# A nanobody against a WXG100 family protein from Pseudobutyrivibrio

The binder covered a helical face of its target, a WXG100 family type VII secretion target protein from Pseudobutyrivibrio. On that surface, small and hydrophobic side chains lay among acidic, basic and uncharged polar ones. The binder was a nanobody (VHH) of 113 residues.

Target sequence, possibly one domain of the protein: MAKAGMETDIVSDKLRDLVTKAGNLDDISTGVNNLAAPLSEAWGGADAAAAVDYINALSTKMASMSEEIMKIHGWAETTMNNYIDEANKGANAYE

Starting nanobody: EVQLVESGGGVVQPGGSLRLSCVASRISISGRFMAWYRQTPGNQRDWLATIYSPDLKVYADSVKGRFTVSRDNAKNTVYLQMNSLRPEDTALYYCRDLTGDYWGQGTLVTVSS

Modelled complex:
Amino acid sequence: MAKAGMETDIVSDKLRDLVTKAGNLDDISTGVNNLAAPLSEAWGGADAAAAVDYINALSTKMASMSEEIMKIHGWAETTMNNYIDEANKGANAYE
Amino acid sequence: EVQLVESGGGVVQPGGSLRLSCVASRISISGRFMAWYRQTPGNQRDWLATIYSPDLKVYADSVKGRFTVSRDNAKNTVYLQMNSLRPEDTALYYCRDLTGDYWGQGTLVTVSS
Repeated sequence: MAKAGMETDIVSDKLRDLVTKAGNLDDISTGVNNLAAPLSEAWGGADAAAAVDYINALSTKMASMSEEIMKIHGWAETTMNNYIDEANKGANAYE
Repeated sequence: EVQLVESGGGVVQPGGSLRLSCVASRISISGRFMAWYRQTPGNQRDWLATIYSPDLKVYADSVKGRFTVSRDNAKNTVYLQMNSLRPEDTALYYCRDLTGDYWGQGTLVTVSS
């Protein structure tokens, strides 16, 4: 079928890469968040709360980026599948 | 071998609700992106929702606000709560492990008067 501006095999491969990257980033986010408690205990004193807040904010930003990656993945997969569906309709019309 | 088994499909009236389940075996869903799709005859599977954690869920616009994805890692199970069902929600619903690229066999949902 015509590849009218989309190479579906390449797109599918890159979509799998996106899933891997989103998972890696979310794992890093969790790892960053897990530093908060031991750092708070080791730091002691008035500045411990501020350090924990900074770590939590950083972890939250990383998780938010993973969410955005997966939104892009969902959109891209839907777009690719709609393209394939329309191409198949064209092939059937050719008969 | 990895298996994903969907259940909970059936016939409901418009406006009704169903809860689908997807039980995984031979893999742990922990640490994996899990997703739900649906398919009508002659078309590709349409993506509906993806979940990684309680705080990382994404939805297709067509189901946002009506469908909720969730997971129970201890039961190795993913759920899809479907509310305010419409006749156009009639389809075969699939669970997918996006991380490992495994699919279930599907469970049929029919929404009709």

Numbering is sequential along each chain and follows no antibody scheme. All structures and effects came from calculations on modelled interfaces, and none was measured in an experiment.

At the start, the nanobody's CDR1 lay against target Val19, Ala22, Gly23 and Met70. CDR2 reached Asp26, Asp27, Glu67, Met70 and Lys71, while CDR3 met Arg16, Val19, His73 and Glu77. Framework residues covered the stretch from Gly74 to Asp85. Each candidate carried one swap in the nanobody and was compared with the reference, the best design up to that point, which was initially the starting sequence.

## Candidate 1: Asp101→Asn

Asp101→Asn in CDR3 left predicted affinity about the same. The aspartate had packed against target Arg16 and formed a salt bridge with it. Asparagine, similar in shape but uncharged, kept the packing and gave up the bridge, which suggested that the charge pair contributed little. The reference kept Asp101.

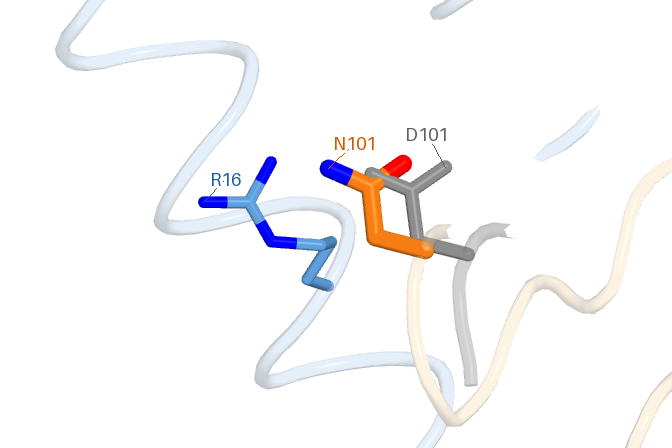
Asp101→Asn beside target Arg16, with the old side chain in gray, the new one in orange and target residues in blue. These views use one predicted model apiece and draw its polar contacts as dashes; the text follows the consensus of the predictions, so the two can differ.

## Candidate 2: Phe33→Asn

The calculation strongly disfavored Phe33→Asn in CDR1. The phenyl ring had rested on target Val19, Ala22, Gly23 and Met70, a nonpolar patch where small residues leave room for a flat side chain. With asparagine, the model could not place the nanobody reliably. A short polar amide was probably a poor cover for this patch, and Phe33 stayed.

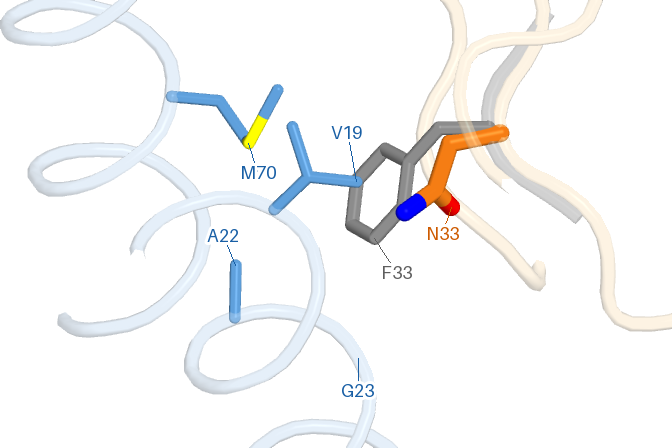
Phe33→Asn, laid onto the earlier design's pose, with target Val19, Ala22, Gly23 and Met70.

## Candidate 3: Arg96→Asn

With Arg96→Asn in CDR3, the nanobody was about as likely to bind, by the model. Arginine had formed a salt bridge with target Glu77, whereas asparagine made no persistent contact. Elsewhere, binder Tyr52 gained packing against target Asp27, and binder Ser53 a hydrogen bond to Asp26. Either these offset the loss or the bridge was worth little. The swap was not retained.

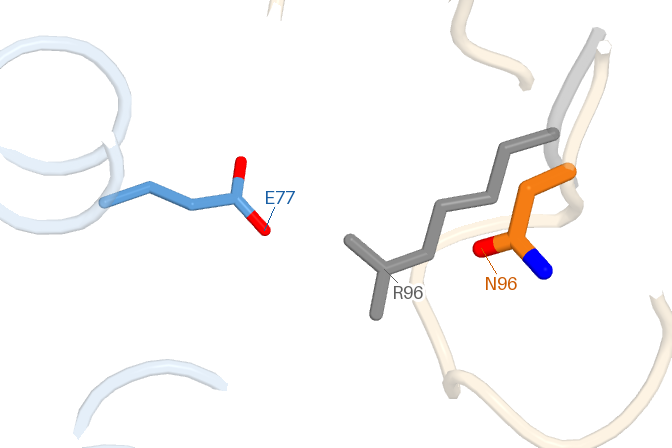
Arg96→Asn near target Glu77.

## Candidate 4: Ser53→Arg

Predicted affinity was higher with Ser53→Arg in CDR2. Serine had no stable contact with the target, but the long, positive arginine reached Asp26, packing against it and forming a salt bridge. Nearby, binder Val58 gained contact with target Glu67, and binder Leu56 came off Met70. The new charge pair was the likely source of the gain, and this candidate became the reference.

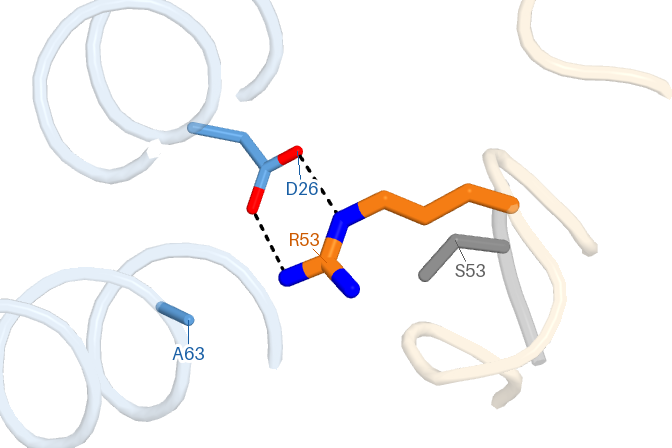
Ser53→Arg with target Asp26 and Ala63.

## Candidate 5: Tyr52→Asn

Tyr52→Asn, also in CDR2, lowered predicted affinity. Tyrosine had packed against target Asp26 and hydrogen-bonded to Asp27, while the shorter asparagine only grazed Asp26. Binder Arg53 and Leu56 also lost their packing on Asp26, so the larger side chain may have helped seat the whole loop. Tyr52 remained.

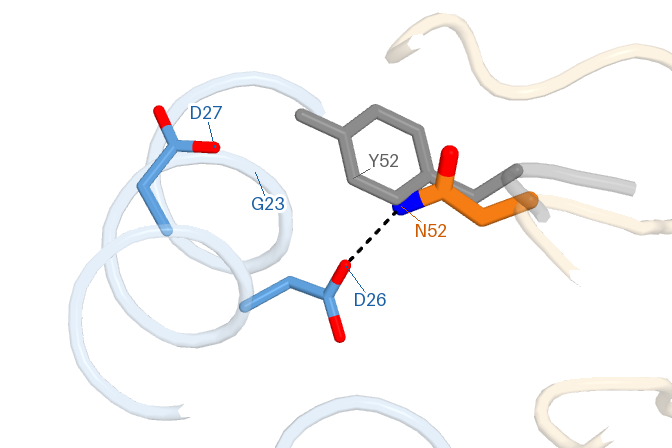
Tyr52→Asn with target Gly23, Asp26 and Asp27.

## Candidate 6: Tyr52→Glu

The calculation was roughly indifferent to Tyr52→Glu. The tyrosine's contacts gave way to a negative charge close to target Asp26, which would normally be repulsive. Binder Arg53 and Leu56 lost packing on Asp26, and Val58 lost it on Glu67, while Leu56 picked up target Ser66. These contacts did not explain why the swap was tolerated. The reference was unchanged.

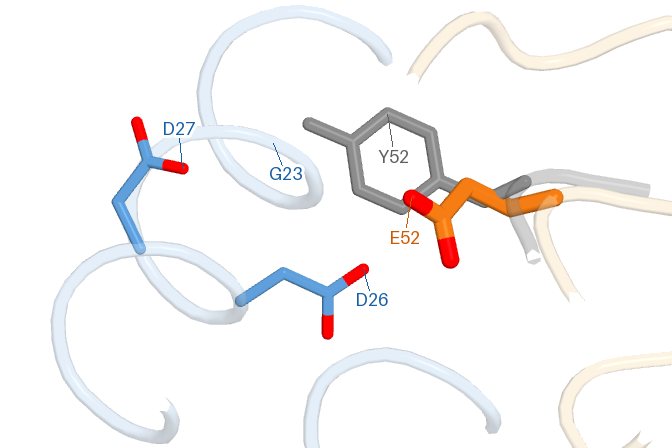
Tyr52→Glu with target Gly23, Asp26 and Asp27.

## Candidate 7: Arg53→Tyr

Arg53→Tyr made the nanobody much less likely to bind, by the model. The packing and salt bridge with target Asp26 were replaced by a glancing contact, and binder Leu56 shifted from Asp26 to Ser66. Bulk alone evidently did not serve here, and a rigid, neutral ring could not pair with the carboxylate as arginine had. Arg53 was kept.

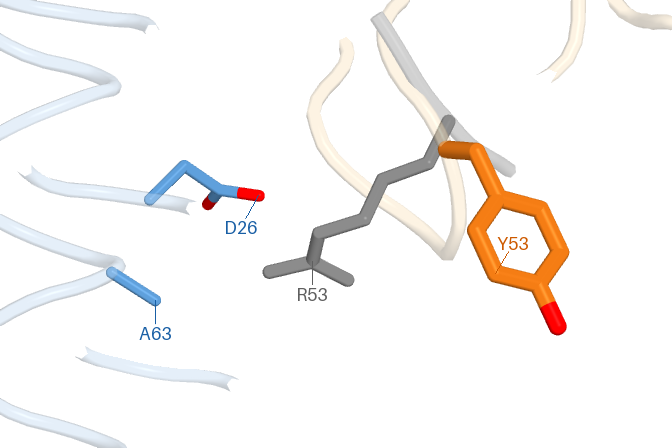
Arg53→Tyr with target Asp26 and Ala63.

## Candidate 8: Leu56→Lys

Predicted affinity hardly moved with Leu56→Lys in CDR2. Leucine had packed on target Asp26. Lysine kept that contact, added Ala63 and Glu67, and formed a salt bridge with Asp26. Binder Asp46 and Trp47 also gained contacts with target Thr78, and Tyr52 hydrogen-bonded to the backbone of Ser66.

However, binder Arg53 lost its own bridge to Asp26, and Tyr52 let go of Asp26 and Asp27. The lysine appeared to have taken over an existing charge pair, with gains and losses cancelling. It was not carried forward.

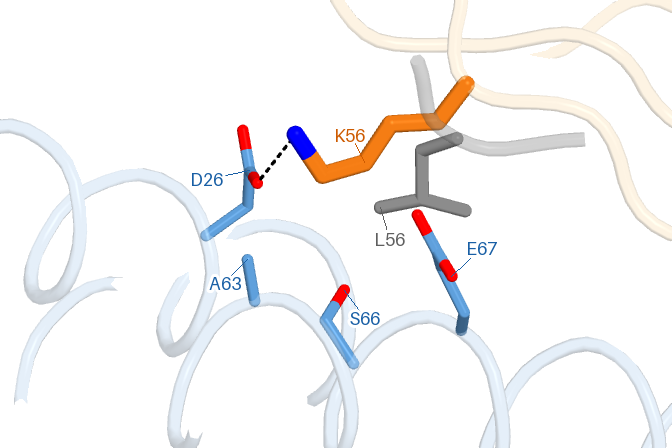
Leu56→Lys with target Asp26, Ala63, Ser66 and Glu67.

## Candidate 9: Val58→Trp

Val58→Trp in CDR2 was heavily disfavored by the calculation. The compact valine had sat against target Glu67, Met70 and Lys71, and with tryptophan no dependable binding arrangement emerged. The indole was plausibly too large for a position so close to the helix. Val58 stayed.

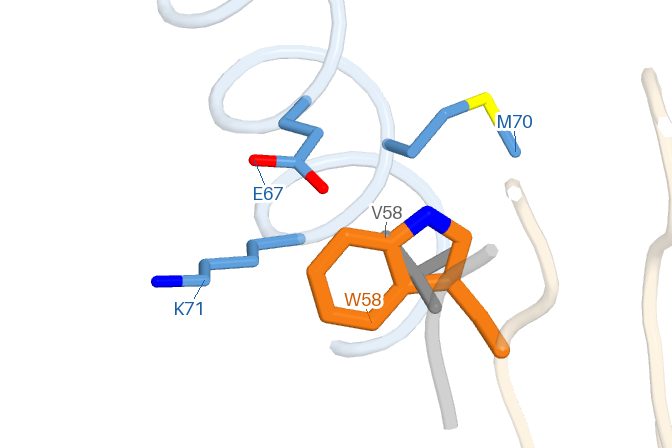
Val58→Trp with target Glu67, Met70 and Lys71.

## Candidate 10: Tyr52→Ser

By the model, Tyr52→Ser was less likely to bind. Serine offered a hydroxyl, as tyrosine had, but with far less reach: it scarcely met target Asp26 and lost the hydrogen bond to Asp27. As with asparagine, binder Arg53 and Leu56 stopped packing on Asp26. The reference held.

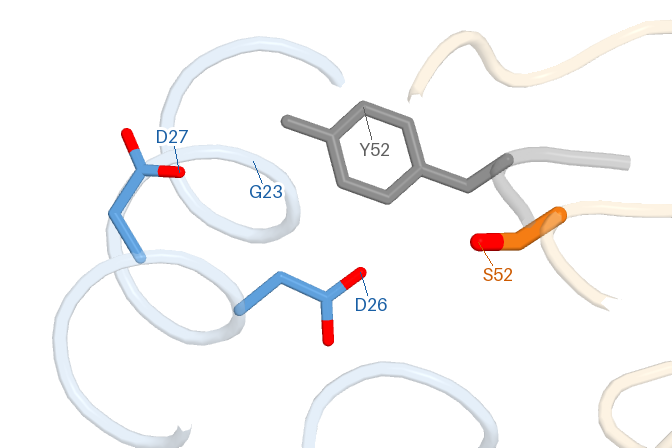
Tyr52→Ser with target Gly23, Asp26 and Asp27.

## Candidate 11: Leu56→Phe

The calculation favored Leu56→Phe. Where leucine had packed only on target Asp26, phenylalanine also lay against Ser66, Glu67 and Met70, spanning both helical stretches of the site. Binder Arg53 lost its packing on Asp26 but kept the salt bridge. The broad ring probably buried more surface, including the nonpolar Met70 side chain. This candidate, carrying Arg53 and Phe56, became the reference.

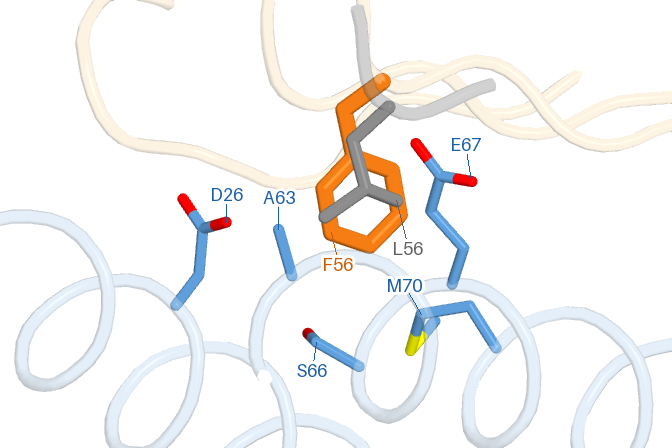
Leu56→Phe with target Asp26, Ala63, Ser66, Glu67 and Met70.

## Candidate 12: Asp55→Arg

Asp55→Arg in CDR2 made no clear difference to predicted affinity. Both side chains only brushed target Glu67. Reversing the charge near an acidic residue might have been expected to help, but this position seemed too peripheral to form a pair. Asp55 was left in place.

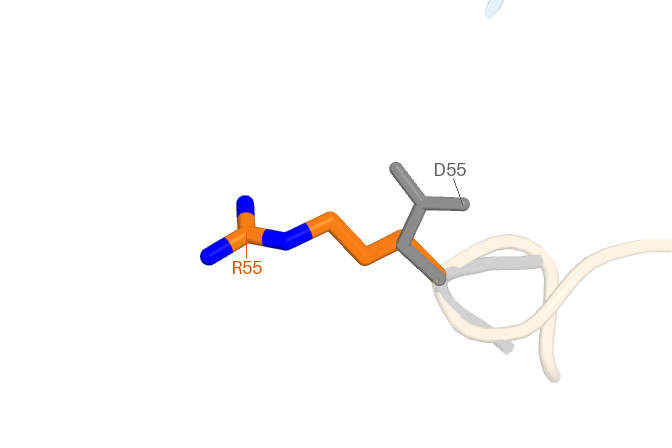
Asp55→Arg, with no target residue close enough to be drawn.

## Candidate 13: Phe56→Met

Predicted affinity fell with Phe56→Met. Methionine still packed on target Ser66 and Glu67, but lacked the ring's contacts with Asp26 and Met70. Being hydrophobic was apparently not enough, since the narrow, flexible chain covered less of the site. Phe56 was retained.

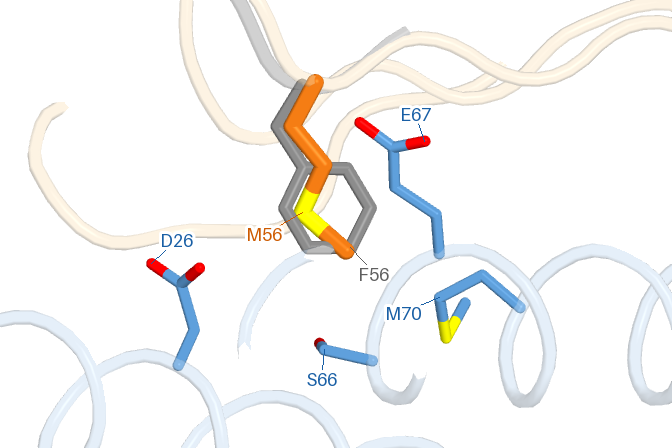
Phe56→Met with target Asp26, Ser66, Glu67 and Met70.

## Candidate 14: Phe33→Ile

With Phe33→Ile, the model judged binding far less likely. The ring's packing on target Val19, Ala22, Gly23 and Met70 gave way to a complex that could not be modelled with confidence. Isoleucine is nonpolar, so this result pointed to shape as well as polarity: a short, branched side chain presumably could not lie flat across the patch. Phe33 stayed.

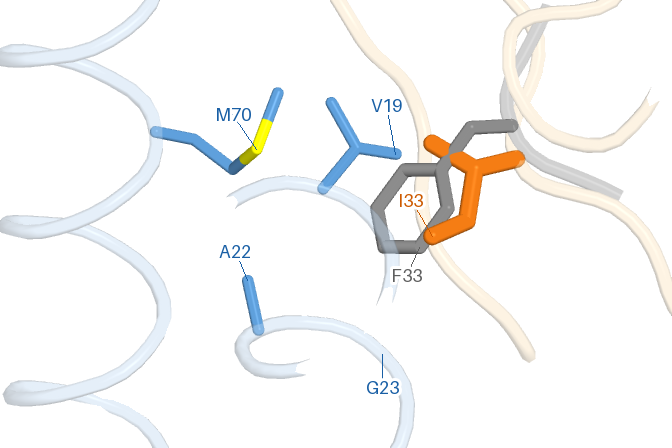
Phe33→Ile with target Val19, Ala22, Gly23 and Met70.

## Candidate 15: Tyr52→Asn

Tyr52→Asn, now made alongside Phe56, was again disfavored by the calculation. In this reference, tyrosine packed on target Asp26 without its earlier hydrogen bond to Asp27. Asparagine exchanged that packing for a hydrogen bond to Asp26, and binder Leu98 lost contact with target Val19. The new bond seemingly did not repay the lost packing, and the swap was dropped.

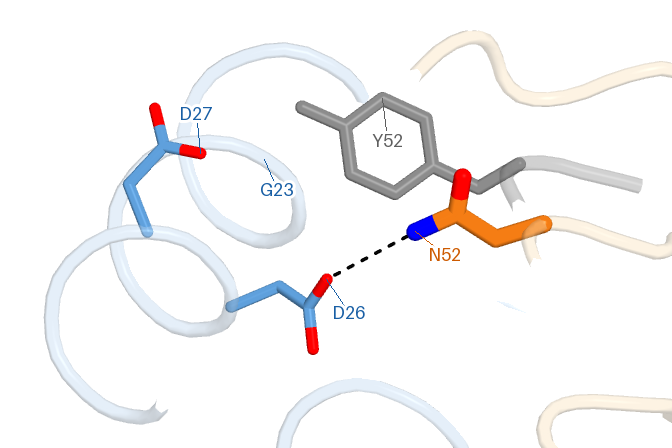
Tyr52→Asn with target Gly23, Asp26 and Asp27.

## Candidate 16: Tyr52→Arg

Tyr52→Arg made the nanobody more likely to bind, by the model. Arginine preserved the packing on target Asp26, formed salt bridges with Asp26 and Asp27, and hydrogen-bonded to the backbone of Gly23. Binder Asp46 gained packing on target Thr78, while Leu98 lost Val19. A long side chain ending in a positive group rich in hydrogen-bond donors appeared well matched to the adjacent aspartates. Arg52 joined Arg53 and Phe56 in the new reference.

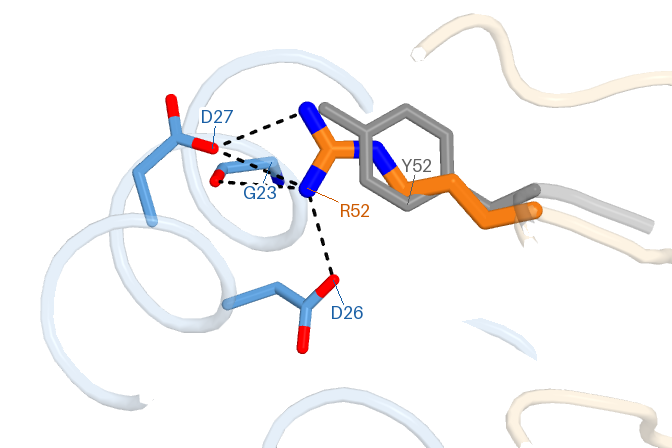
Tyr52→Arg with target Gly23, Asp26 and Asp27.

## Candidate 17: Arg52→Thr

Predicted affinity was much lower with Arg52→Thr. Threonine packed on target Met70 and made none of the arginine's contacts with Gly23, Asp26 and Asp27. Binder Phe56 also lost Asp26, and Asp46 and Trp47 lost Thr78, although Leu98 regained Val19. Like the other short residues tried here, threonine probably lacked the reach to engage the acidic pair well. Arg52 was kept.

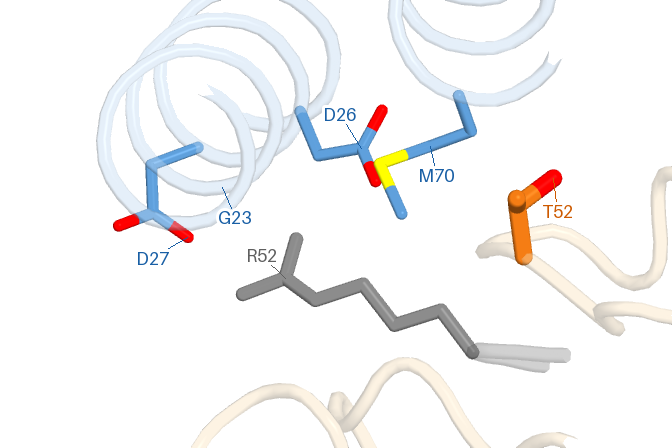
Arg52→Thr with target Gly23, Asp26, Asp27 and Met70.

## Candidate 18: Phe33→Trp

The calculation came out strongly against Phe33→Trp. Tryptophan packed on the same target residues as phenylalanine, Val19, Ala22, Gly23 and Met70, and even added a hydrogen bond to the Val19 backbone. Farther off, binder Asp46 and Trp47 lost their contacts with target Thr78. The larger ring may have shifted the nanobody, but the contacts did not fully account for so large a drop. Phe33 remained.

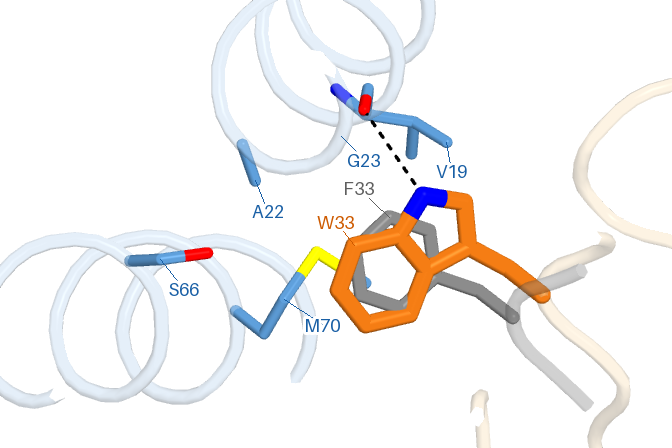
Phe33→Trp with target Val19, Ala22, Gly23, Ser66 and Met70.

## The resulting design

The best design overall was candidate 16, carrying Tyr52→Arg + Ser53→Arg + Leu56→Phe, all in CDR2. The calculation favored it strongly over the starting nanobody, and its interface was predicted with confidence.

Final nanobody: EVQLVESGGGVVQPGGSLRLSCVASRISISGRFMAWYRQTPGNQRDWLATIRRPDFKVYADSVKGRFTVSRDNAKNTVYLQMNSLRPEDTALYYCRDLTGDYWGQGTLVTVSS

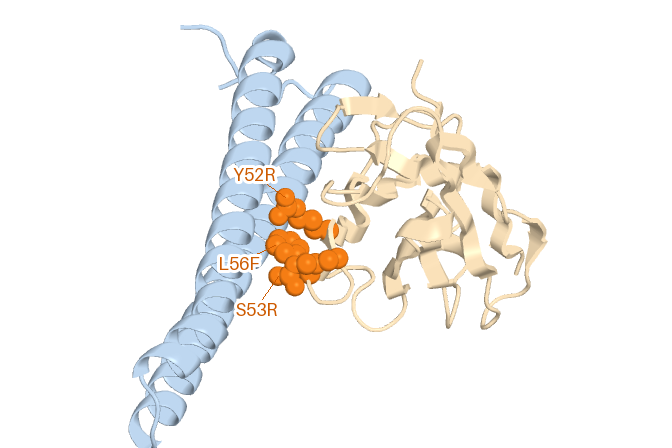
The whole final complex, with the target in pale blue, the binder in pale orange and the side chains that differ from the start as orange spheres.

## What this target wants from a binder

The predictions favored phenylalanine at binder position 33, over the target's nonpolar patch of Val19, Ala22, Gly23 and Met70. Polar, branched and larger replacements all fared much worse. They also favored phenylalanine at 56, spanning target Asp26, Ser66, Glu67 and Met70, and the compact valine over tryptophan at 58.

At target Asp26 and Asp27, the model preferred long, positive side chains, with binder Arg52 pairing with both and Arg53 with Asp26. Short polar residues at 52 and tyrosine at 53 were the choices to avoid, although glutamate's tolerance at 52 showed that charge was not the whole explanation. Further positive charge at 55 or 56 brought no predicted gain, and the CDR3 salt bridges from Arg96 and Asp101 could each be lost at little predicted cost.

Binder framework residues Tyr37 and Asn43 through Trp47 covered the target from Lys71 to Asp85 in the final model, but they were never swapped, so their preferences remained untested. Overall, the predictions favored closely fitted rings on either side of target Met70, with arginines reaching the acidic pair nearby.